Antibody recognition of a basic and apolar surface on a head-to-tail stopper

The chosen site on the head-to-tail stopper from Actinomycetes mixes arginines with aliphatic and aromatic side chains across helix, strand and loop. A binder must cover the apolar groups without stripping water from charges it cannot pair. Here the binder is an antibody Fv, and each step tests a set of mutations on the parent, the best design so far. Every structure and outcome below is a prediction, and none rests on a binding measurement.

Target: MIGRLYQQQVTIEPFTGEGANGALYGAAVTVRCRVQEAETYKRGRDGSADRHEVTETTTVYMPLATECPPRSRITLPSGQVGTATEVHRRAVPARMAHLEVHVV

Starting Fv: VH: QVQLVQSGAELKKPGASVKLSCKASGYTSTDDLISWVKQATGQGLEWIGEIDMESGDTYYNEKFKGRATLTADKSTSTAYMELRSLRSEDSAVYFCARRDYETPHDIWGTGTTVTVSS VL: DIQMTQSPSSLSASVGDRVTITCKASDHVKIFLAWYQQKPGQAPRLLISGVDILQTGVPSRFSGSGTGKDYTLTISSLQPEDFATYYCQQDDGVALTFGGGTKVEIK

Predicted structure:
């Protein structure tokens, strides 16, 4: 398990379907993860006080067994809430198995 | 306490084969991948391949596929690398290194020197 | 395979200097990026995994950063024991590739 790389946490509300008033979600769960923020490298300079524009493109690495269907609601460590858009299952090799979840 | 013990130096002629060993001691994990890494004198590191000590599954750098063969004996916790059709550019130190899901190569052997000369 | 280009190939520095080493990847590298230190006659030593995760026993003057294709190892205040060769390494689950190395020498 690549769990030592997972030093952050996200909260996932799994998408369960469409209701009359929009998306329906299951119970929130907190999972260990690694968040890779693309926004940090798009607009700012390293070591500067520059404000960064928050992007809707973030990759979250988490255990393969995690329930995170596309359209799940994700609360990032920053407290920002986003939506899982793509979920890539990387099952091979089994010893490096993980999910890559794109969040916008 | 945890260590990888590699076999001794080898002197070979061009065209020969060599089989190096790497014995794990001081731990009992079966989740290990053992990698083999080449370093010619004054050169950088080059990954040859790795073997899953539990399943026996192997993964190779394409450059070495067809010449290198990785095997394991999990009853003795020993990984092997055989390199065939040796040439002078195969002269190098060959390291074995352990990794698992949690860390890249955190334990390294001290290396085995292979010298290929006529 | 993803190629890792390290720069500079060598540098000279004094104790106390801030040292920056870069690796540029030929394609996007995920979080599976590591940095190793190697002294002459020794095996490499893992310093940093997961781009920025300092390994146990590694001094806090070492740090890693980067995303996409561009990755950096920084030594904030160089010490005598830090004169060595440094390698980046990526692992994409298919192949492991190392950078060409950066030799840090005494000025």
């Amino acid at each position: 398990m690549i769990g030592r790389l997972y030093q952050q946490q996200v909260t996932i509300e799994p998408f369960t379907g469409e209701g009359a008033n929009g998306a329906l979600y299951g119970a929130a769960v907190t999972v260990r993860c690694r968040v890779q923020e693309a926004e940090t490298y798009k607009r700012g300079r390293d070591g500067s006080a520059d404000r960064h524009e928050v992007t809707e493109t973030t990759t979250v690495y988490m255990p393969l067994a995690t329930e995170c269907p596309p359209r799940s609601r994700i609360t990032l460590p920053s407290g920002q809430v986003g939506t899982a858009t793509e979920v890539h299952r990387r099952a091979v090799p089994a010893r490096m198995a993980h999910l890559e979840v794109h969040v916008v | 306490q945890v260590q990888l013990v590699q076999s001794g130096a080898e002197l070979k002629k061009p065209g020969a084969s060599v089989k190096l060993s790497c014995k794990a001691s001081g731990y009992t994990s079966t989740d290990d991948l053992i990698s083999w890494v080449k370093q010619a004198t004054g050169q950088g590191l080059e990954w040859i391949g790795e073997i899953d000590m539990e399943s026996g599954d192997t993964y190779y750098n394409e450059k070495f596929k067809g010449r290198a063969t990785l095997t394991a004996d999990k009853s003795t916790s020993t990984a092997y690398m055989e390199l065939r059709s040796l040439r002078s550019e195969d002269s190098a130190v060959y390291f074995c290194a352990r990794r698992d899901y949690e860390t890249p190569h955190d334990i390294w052997g001290t290396g085995t020197t292979v010298t290929v000369s006529s | 395979d993803i190629q890792m280009t390290q720069s500079p190939s060598s540098l000279s520095a004094s104790v106390g200097d801030r040292v920056t080493i870069t690796c540029k990847a030929s394609d996007h590298v995920k979080i599976f990026l590591a940095w190793y230190q190697q002294k002459p006659g020794q095996a490499p030593r893992l310093l940093i995994s997961g781009v920025d995760i300092l390994q146990t026993g590694v001094p806090s003057r070492f740090s890693g950063s980067g995303t996409g294709k561009d990755y950096t190892l920084t030594i904030s205040s160089l010490q005598p024991e830090d004169f060595a060769t440094y390698y980046c390494q990526q692992d994409d689950g298919v192949a492991l590739t190392f950078g060409g190395g950066t030799k840090v020498e005494i000025k």

Heavy- and light-chain residues carry the prefixes H: and L:, target residues carry none, and numbering is sequential along each chain. Initially, the heavy-chain loops meet R4, A94 and R95, while the light chain covers an apolar patch around L5 and M96 and pairs charges with R34 and E100.

Step 1. H:Y59I/R99V with L:F32L/G93W ranks far worse. In the parent, L:F32 of CDR-L1 rests against I2, L5, M96 and H98, whereas H:Y59 and L:G93 only graze the target and H:R99 has no lasting partner. Leucine may underfill the ring's space, or tryptophan may crowd the P93 loop, but the mutant has no reliable binding mode to inspect.

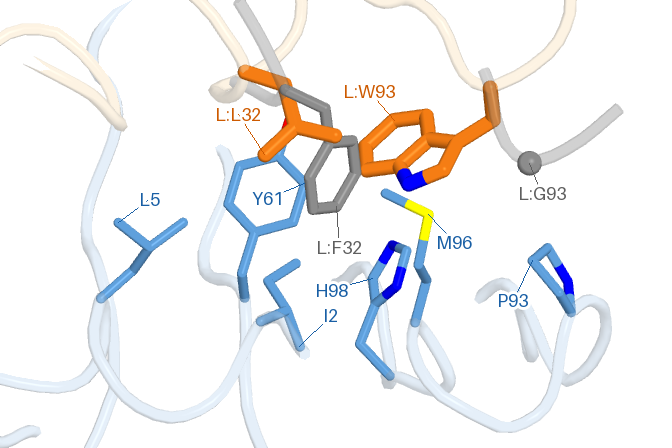
L:G93W and L:F32L near I2, L5, Y61, P93, M96 and H98, with old side chains gray, new ones orange and target residues blue. Each close-up shows one of several predicted models, with close polar atoms joined by dashes; a bond that most other predictions lack is treated as absent in the text.

Step 2. With H:Y101F and L:I31N/F32Y/G50V, predicted affinity is much lower. The parent sets H:Y101 against A94 and R95, and L:I31 against L5, R34, Q36 and Y61, while the L:G50 backbone hydrogen-bonds to R34. The mutations bring polar groups to the apolar patch and bulk beside R34. Either could be costly, though the modelled complex is too uncertain to say.

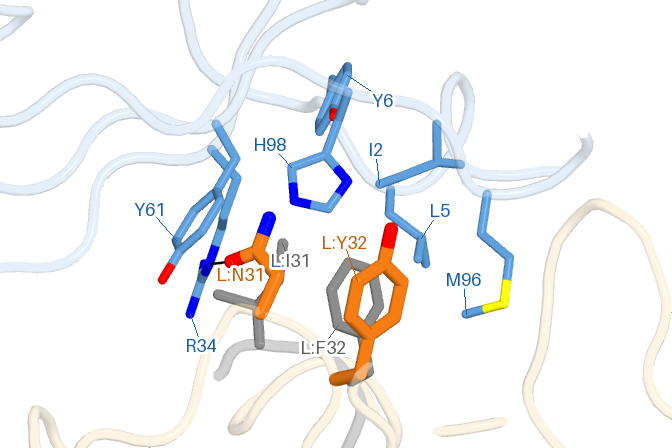
L:I31N and L:F32Y beside I2, L5, Y6, R34, Y61, M96 and H98.

Step 3. H:D31N/L33M/D52S with L:F32L is expected to be a much weaker binder, and it finds no convincing placement. Neither aspartate has a steady contact in the parent, and H:L33 leans on R95. L:F32L recurs from step 1, which casts suspicion on the loss of the ring without isolating it.

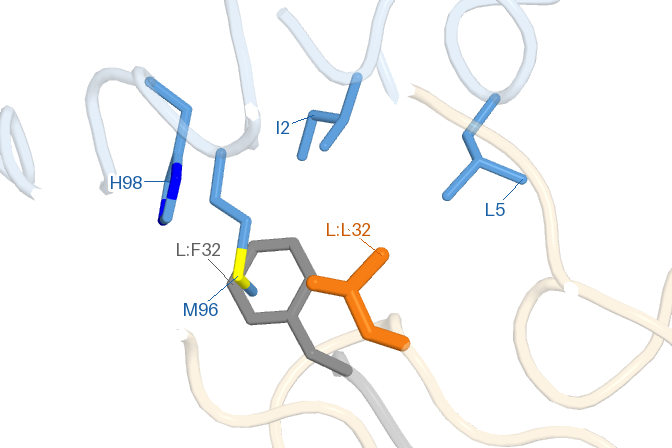
L:F32L among I2, L5, M96 and H98.

Step 4. H:T103H with L:Q55E ranks better and becomes the parent. In CDR-H3, the threonine merely lies against R4; histidine keeps that contact and adds a hydrogen bond, as an uncharged imidazole can with arginine. H:E102 gains contacts with G3 and L5, although H:R98 now sits near the like charge of R4. L:55 has no steady partner before or after, but its new negative charge may help at this basic site.

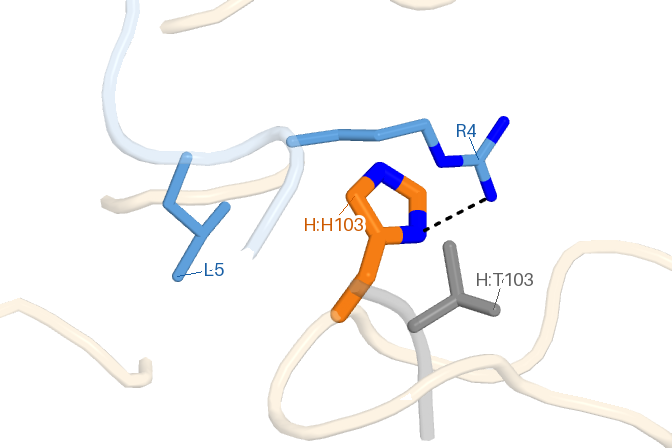
H:T103H beside R4 and L5.

Step 5. H:L33Y/E102L raises predicted affinity, and both mutations are carried forward. Tyrosine at H:33 in CDR-H1 keeps the contact with R95, offering a flat face suited to arginine. Leucine at H:102 retains the backbone hydrogen bond to R95 and the contact with M96, and trades G3 and L5 for Y6, plausibly sparing the cost of burying a carboxylate. H:Y59 also settles against P93, while H:Y101 reaches G3 and bonds to the A97 backbone.

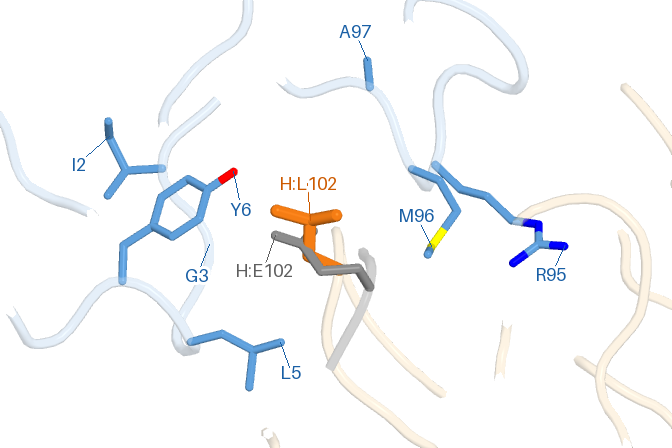
H:E102L with I2, G3, L5, Y6, R95, M96 and A97.

Step 6. L:G50T/D52T, in CDR-L2, ranks far worse. The parent holds R34 through the L:G50 backbone and a salt bridge from L:D52. L:T50 still touches and hydrogen-bonds to the arginine, but L:T52 loses hold of the target, and heavy-chain contacts with P93, R4 and G3 lapse. A neutral hydrogen bond seems a poor substitute for the charge pair.

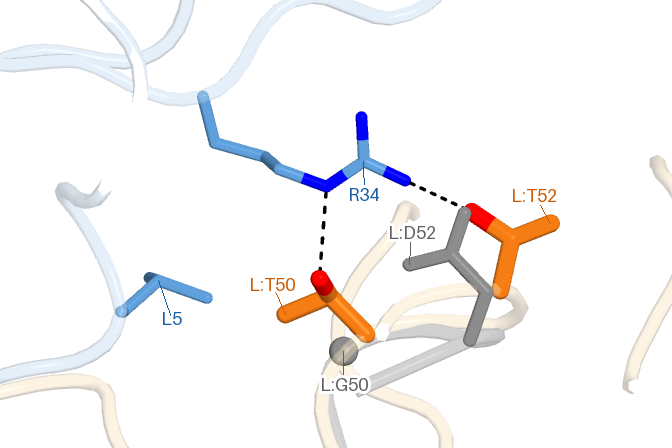
L:G50T and L:D52T near L5 and R34.

Step 7. For H:D106W with L:G93T, predicted affinity falls sharply. H:D106 forms a salt bridge with R4 in the parent, whereas tryptophan finds no lasting contact. In CDR-L3, L:T93 only brushes P93, where glycine also skims R95 and M96. The Fv shifts, and H:D100 loses its own bridge to R4. New contacts from H:P104 to R4 and L:I31 to L5 apparently cannot repay the lost charge pairing.

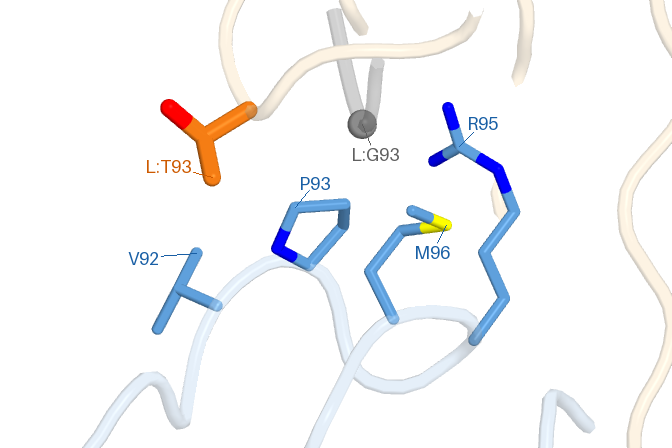
L:G93T beside V92, P93, R95 and M96.

Step 8. H:R99P/D100T/L102D with L:I53L is expected to be a stronger binder and becomes the parent. H:R99 places a positive charge near R95, and proline replaces that repulsion with close packing. H:T100 gives up the aspartate's bridge to R4 and bonds to R95 through its backbone. H:D102 lies against R95, surrendering the leucine's backbone bond and its contacts with Y6 and M96, while L:L53 keeps L5 but releases Q7. H:Y101 leaves G3 and R95, H:Y33 gains P93 and a bond to the A94 backbone, and H:Y59 reaches V92. The benefit may come from this regrouping around the R95 loop, and no single mutation can claim it.

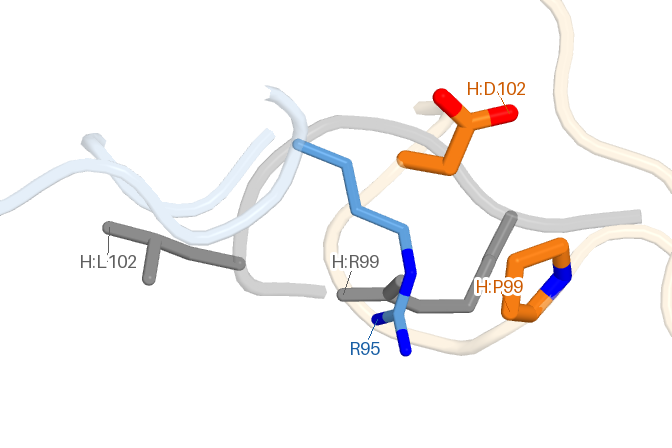
H:L102D and H:R99P around R95, with the old binder overlaid on the new pose.

Step 9. H:Y33I/D102Y with L:V29W/F32W ranks far worse, leaving no trustworthy model of the complex. Isoleucine cannot supply the ring or hydroxyl that H:Y33 presents to P93, A94 and R95. The other mutations enlarge residues already in contact: H:D102 with R95, L:V29 with Q36 through its backbone, and L:F32 with the apolar patch. Crowding is a plausible cause.

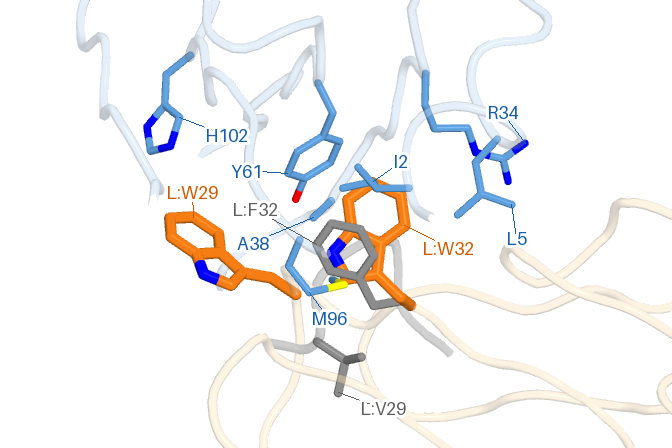
L:F32W and L:V29W near the target's I2, L5, R34, A38, Y61, M96 and H102.

Step 10. Much weaker binding is predicted for H:E50R/P99E/Y101K with L:L53F. Charge reversal at H:50 in CDR-H2 removes a salt bridge to R95, and H:E99 lacks the proline's contact with it. H:Y101 covers I2 and L5 and pairs its backbone with M1 and I2, whereas lysine only skims the N terminus. L:F53 leaves L5 and just grazes R4. R95 acquires new partners, including H:D52, but loses L:D91, and the exchange appears insufficient.

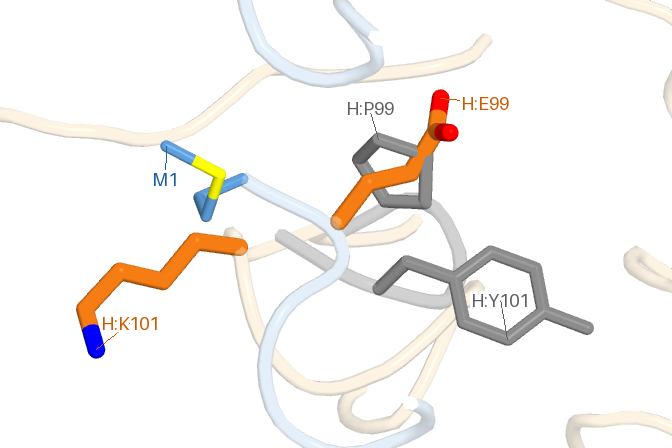
H:Y101K and H:P99E shown with M1, the old binder being overlaid on the new pose.

Step 11. H:T100W with L:D52Q ranks far worse. Tryptophan reaches L5, and the backbone bond from H:100 moves from R95 to R4. Meanwhile H:Y33 loses P93 and A94, and H:Y59 loses V92, suggesting that the bulky ring draws the heavy chain off that loop. Glutamine at L:52 also reduces the R34 salt bridge to a hydrogen bond.

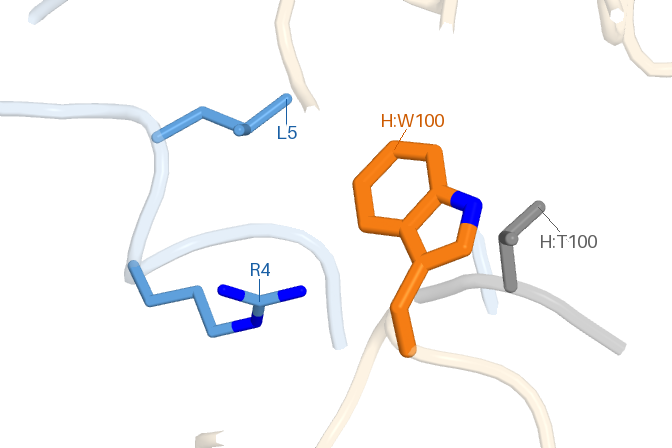
H:T100W next to R4 and L5.

Step 12. H:Y59H with L:G93L lowers predicted affinity. The smaller histidine keeps P93 but misses V92, while leucine makes firm contact with R90 and M96 where glycine scarcely reaches the target. H:D102 moves from R95 to M1, and H:Y101 loses its backbone bonds to M1 and I2. The added packing may thus come at the expense of the CDR-H3 fit.

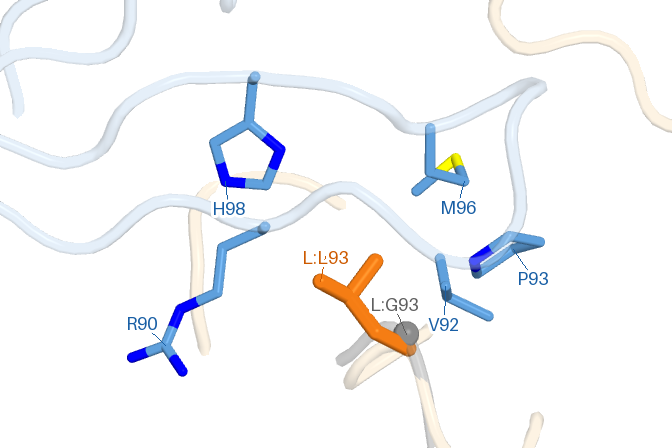
L:G93L among R90, V92, P93, M96 and H98.

Step 13. H:H103S with L:K30R/G50R/D91S is expected to bind far more weakly, and no dependable orientation emerges. H:H103 by now only brushes M1. The light-chain mutations look more disruptive: they enlarge L:K30, which bridges to E100 close to R90, put a positive charge beside R34, and remove the L:D91 bridge to R95. All three could sit badly on an arginine-rich surface.

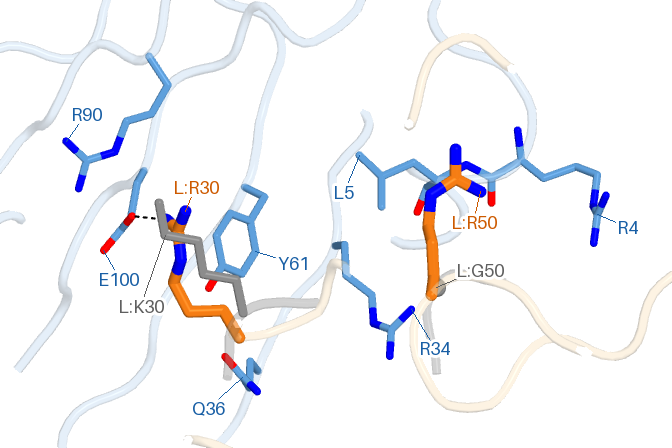
L:K30R and L:G50R near R4, L5, R34, Q36, Y61, R90 and E100.

Step 14. H:P104I with L:I31T ranks far worse. Threonine stays against R34 and Y61 and adds hydrogen bonds to R34 and Q36, but lacks the isoleucine's contact with L5. H:104 is marginal to the interface either way, yet H:Y101 loses L5 and its backbone bonds to M1 and I2. Poorer cover of L5 or a loop loosened by losing proline could be responsible.

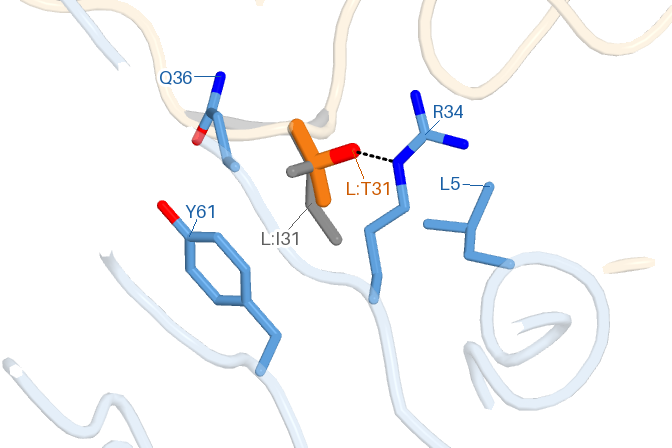
L:I31T beside L5, R34, Q36 and Y61.

Step 15. Predicted affinity is far lower for L:K30N/L53E. The parent's lysine lies along Y61 and pairs with E100, a role for which asparagine lacks both length and charge. Glutamate replaces a leucine that touches the apolar L5. These explanations rest on the parent alone, since the mutant cannot be placed with confidence.

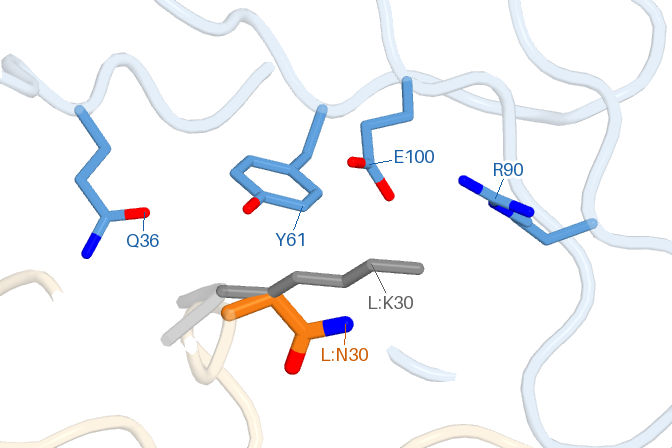
L:K30N near Q36, Y61, R90 and E100.

Step 16. H:T100W with L:K30G ranks far worse. Tryptophan again turns to R4 and L5, and the same H:Y33 and H:Y59 contacts vanish as in step 11, which points to it as their common disruptor. Glycine at L:30 bonds to Q36 through its backbone but forfeits Y61 and E100. New contacts between H:Y101 and R95 do not appear to compensate.

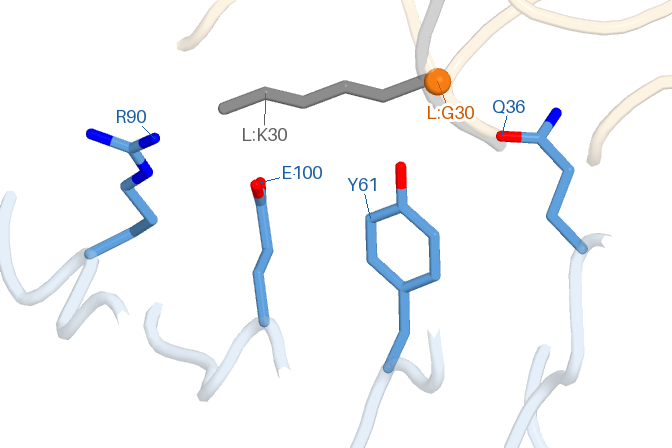
L:K30G with Q36, Y61, R90 and E100.

Step 17. H:Y33E with L:I31Q is expected to be a much weaker binder, and its position on the target is unresolved. Glutamate could in principle pair with R95, but cannot reproduce the tyrosine's broad contact with that loop. Glutamine brings a polar amide to where L:I31 meets L5 and Y61. Both probably sacrifice useful packing.

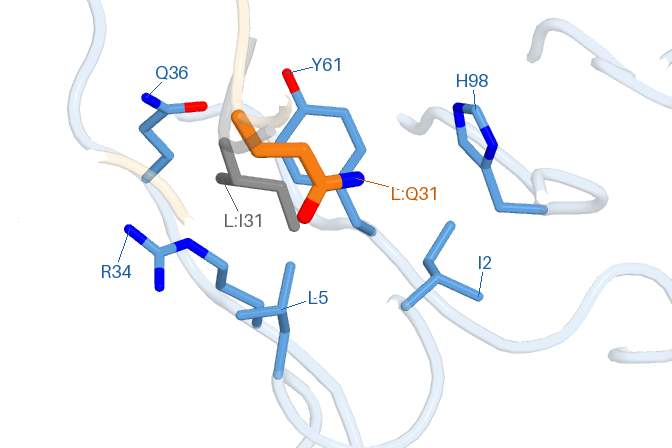
L:I31Q among I2, L5, R34, Q36, Y61 and H98.

The best design is that of step 8, which carries H:L33Y/R99P/D100T/E102D/T103H and L:I53L/Q55E. It ranks far better than the starting Fv, and its interface is predicted with confidence.

Final Fv: VH: QVQLVQSGAELKKPGASVKLSCKASGYTSTDDYISWVKQATGQGLEWIGEIDMESGDTYYNEKFKGRATLTADKSTSTAYMELRSLRSEDSAVYFCARPTYDHPHDIWGTGTTVTVSS VL: DIQMTQSPSSLSASVGDRVTITCKASDHVKIFLAWYQQKPGQAPRLLISGVDLLETGVPSRFSGSGTGKDYTLTISSLQPEDFATYYCQQDDGVALTFGGGTKVEIK

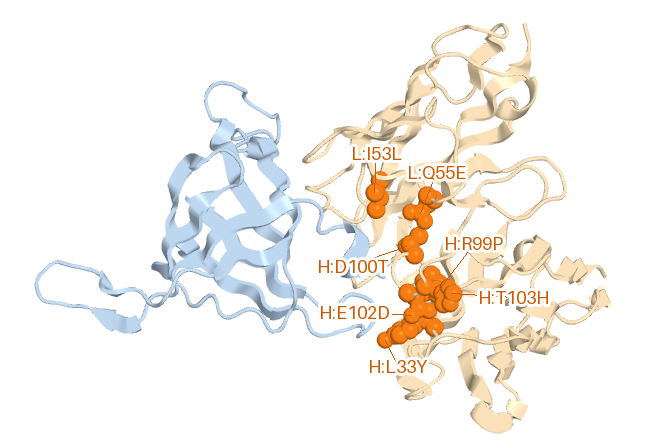
The final complex, with the target pale blue, the binder pale orange and side chains that differ from the start as orange spheres.

The predictions favor a binder that surrounds R95 and covers the apolar patch, although the mutations come in groups and each residue's share is inferred. On the R95 loop, this means tyrosines at H:33 and H:59, proline at H:99, a compact residue at H:100, and carboxylates at H:50 and L:91. Over the patch, it means isoleucine at L:31, phenylalanine at L:32, an aliphatic residue at L:53, and tyrosine at H:101, whose backbone pairs with the target's N terminus. The remaining charges are matched by L:D52 for R34, L:E55 for R4, and L:K30 for E100.

The predictions argue against positive charge next to R95 or R34, polar replacements over L5, and added bulk at H:100 or at the glycines L:50 and L:93. Above all, they disfavor trading established salt bridges and backbone bonds for a new local contact that unsettles the rest of the interface.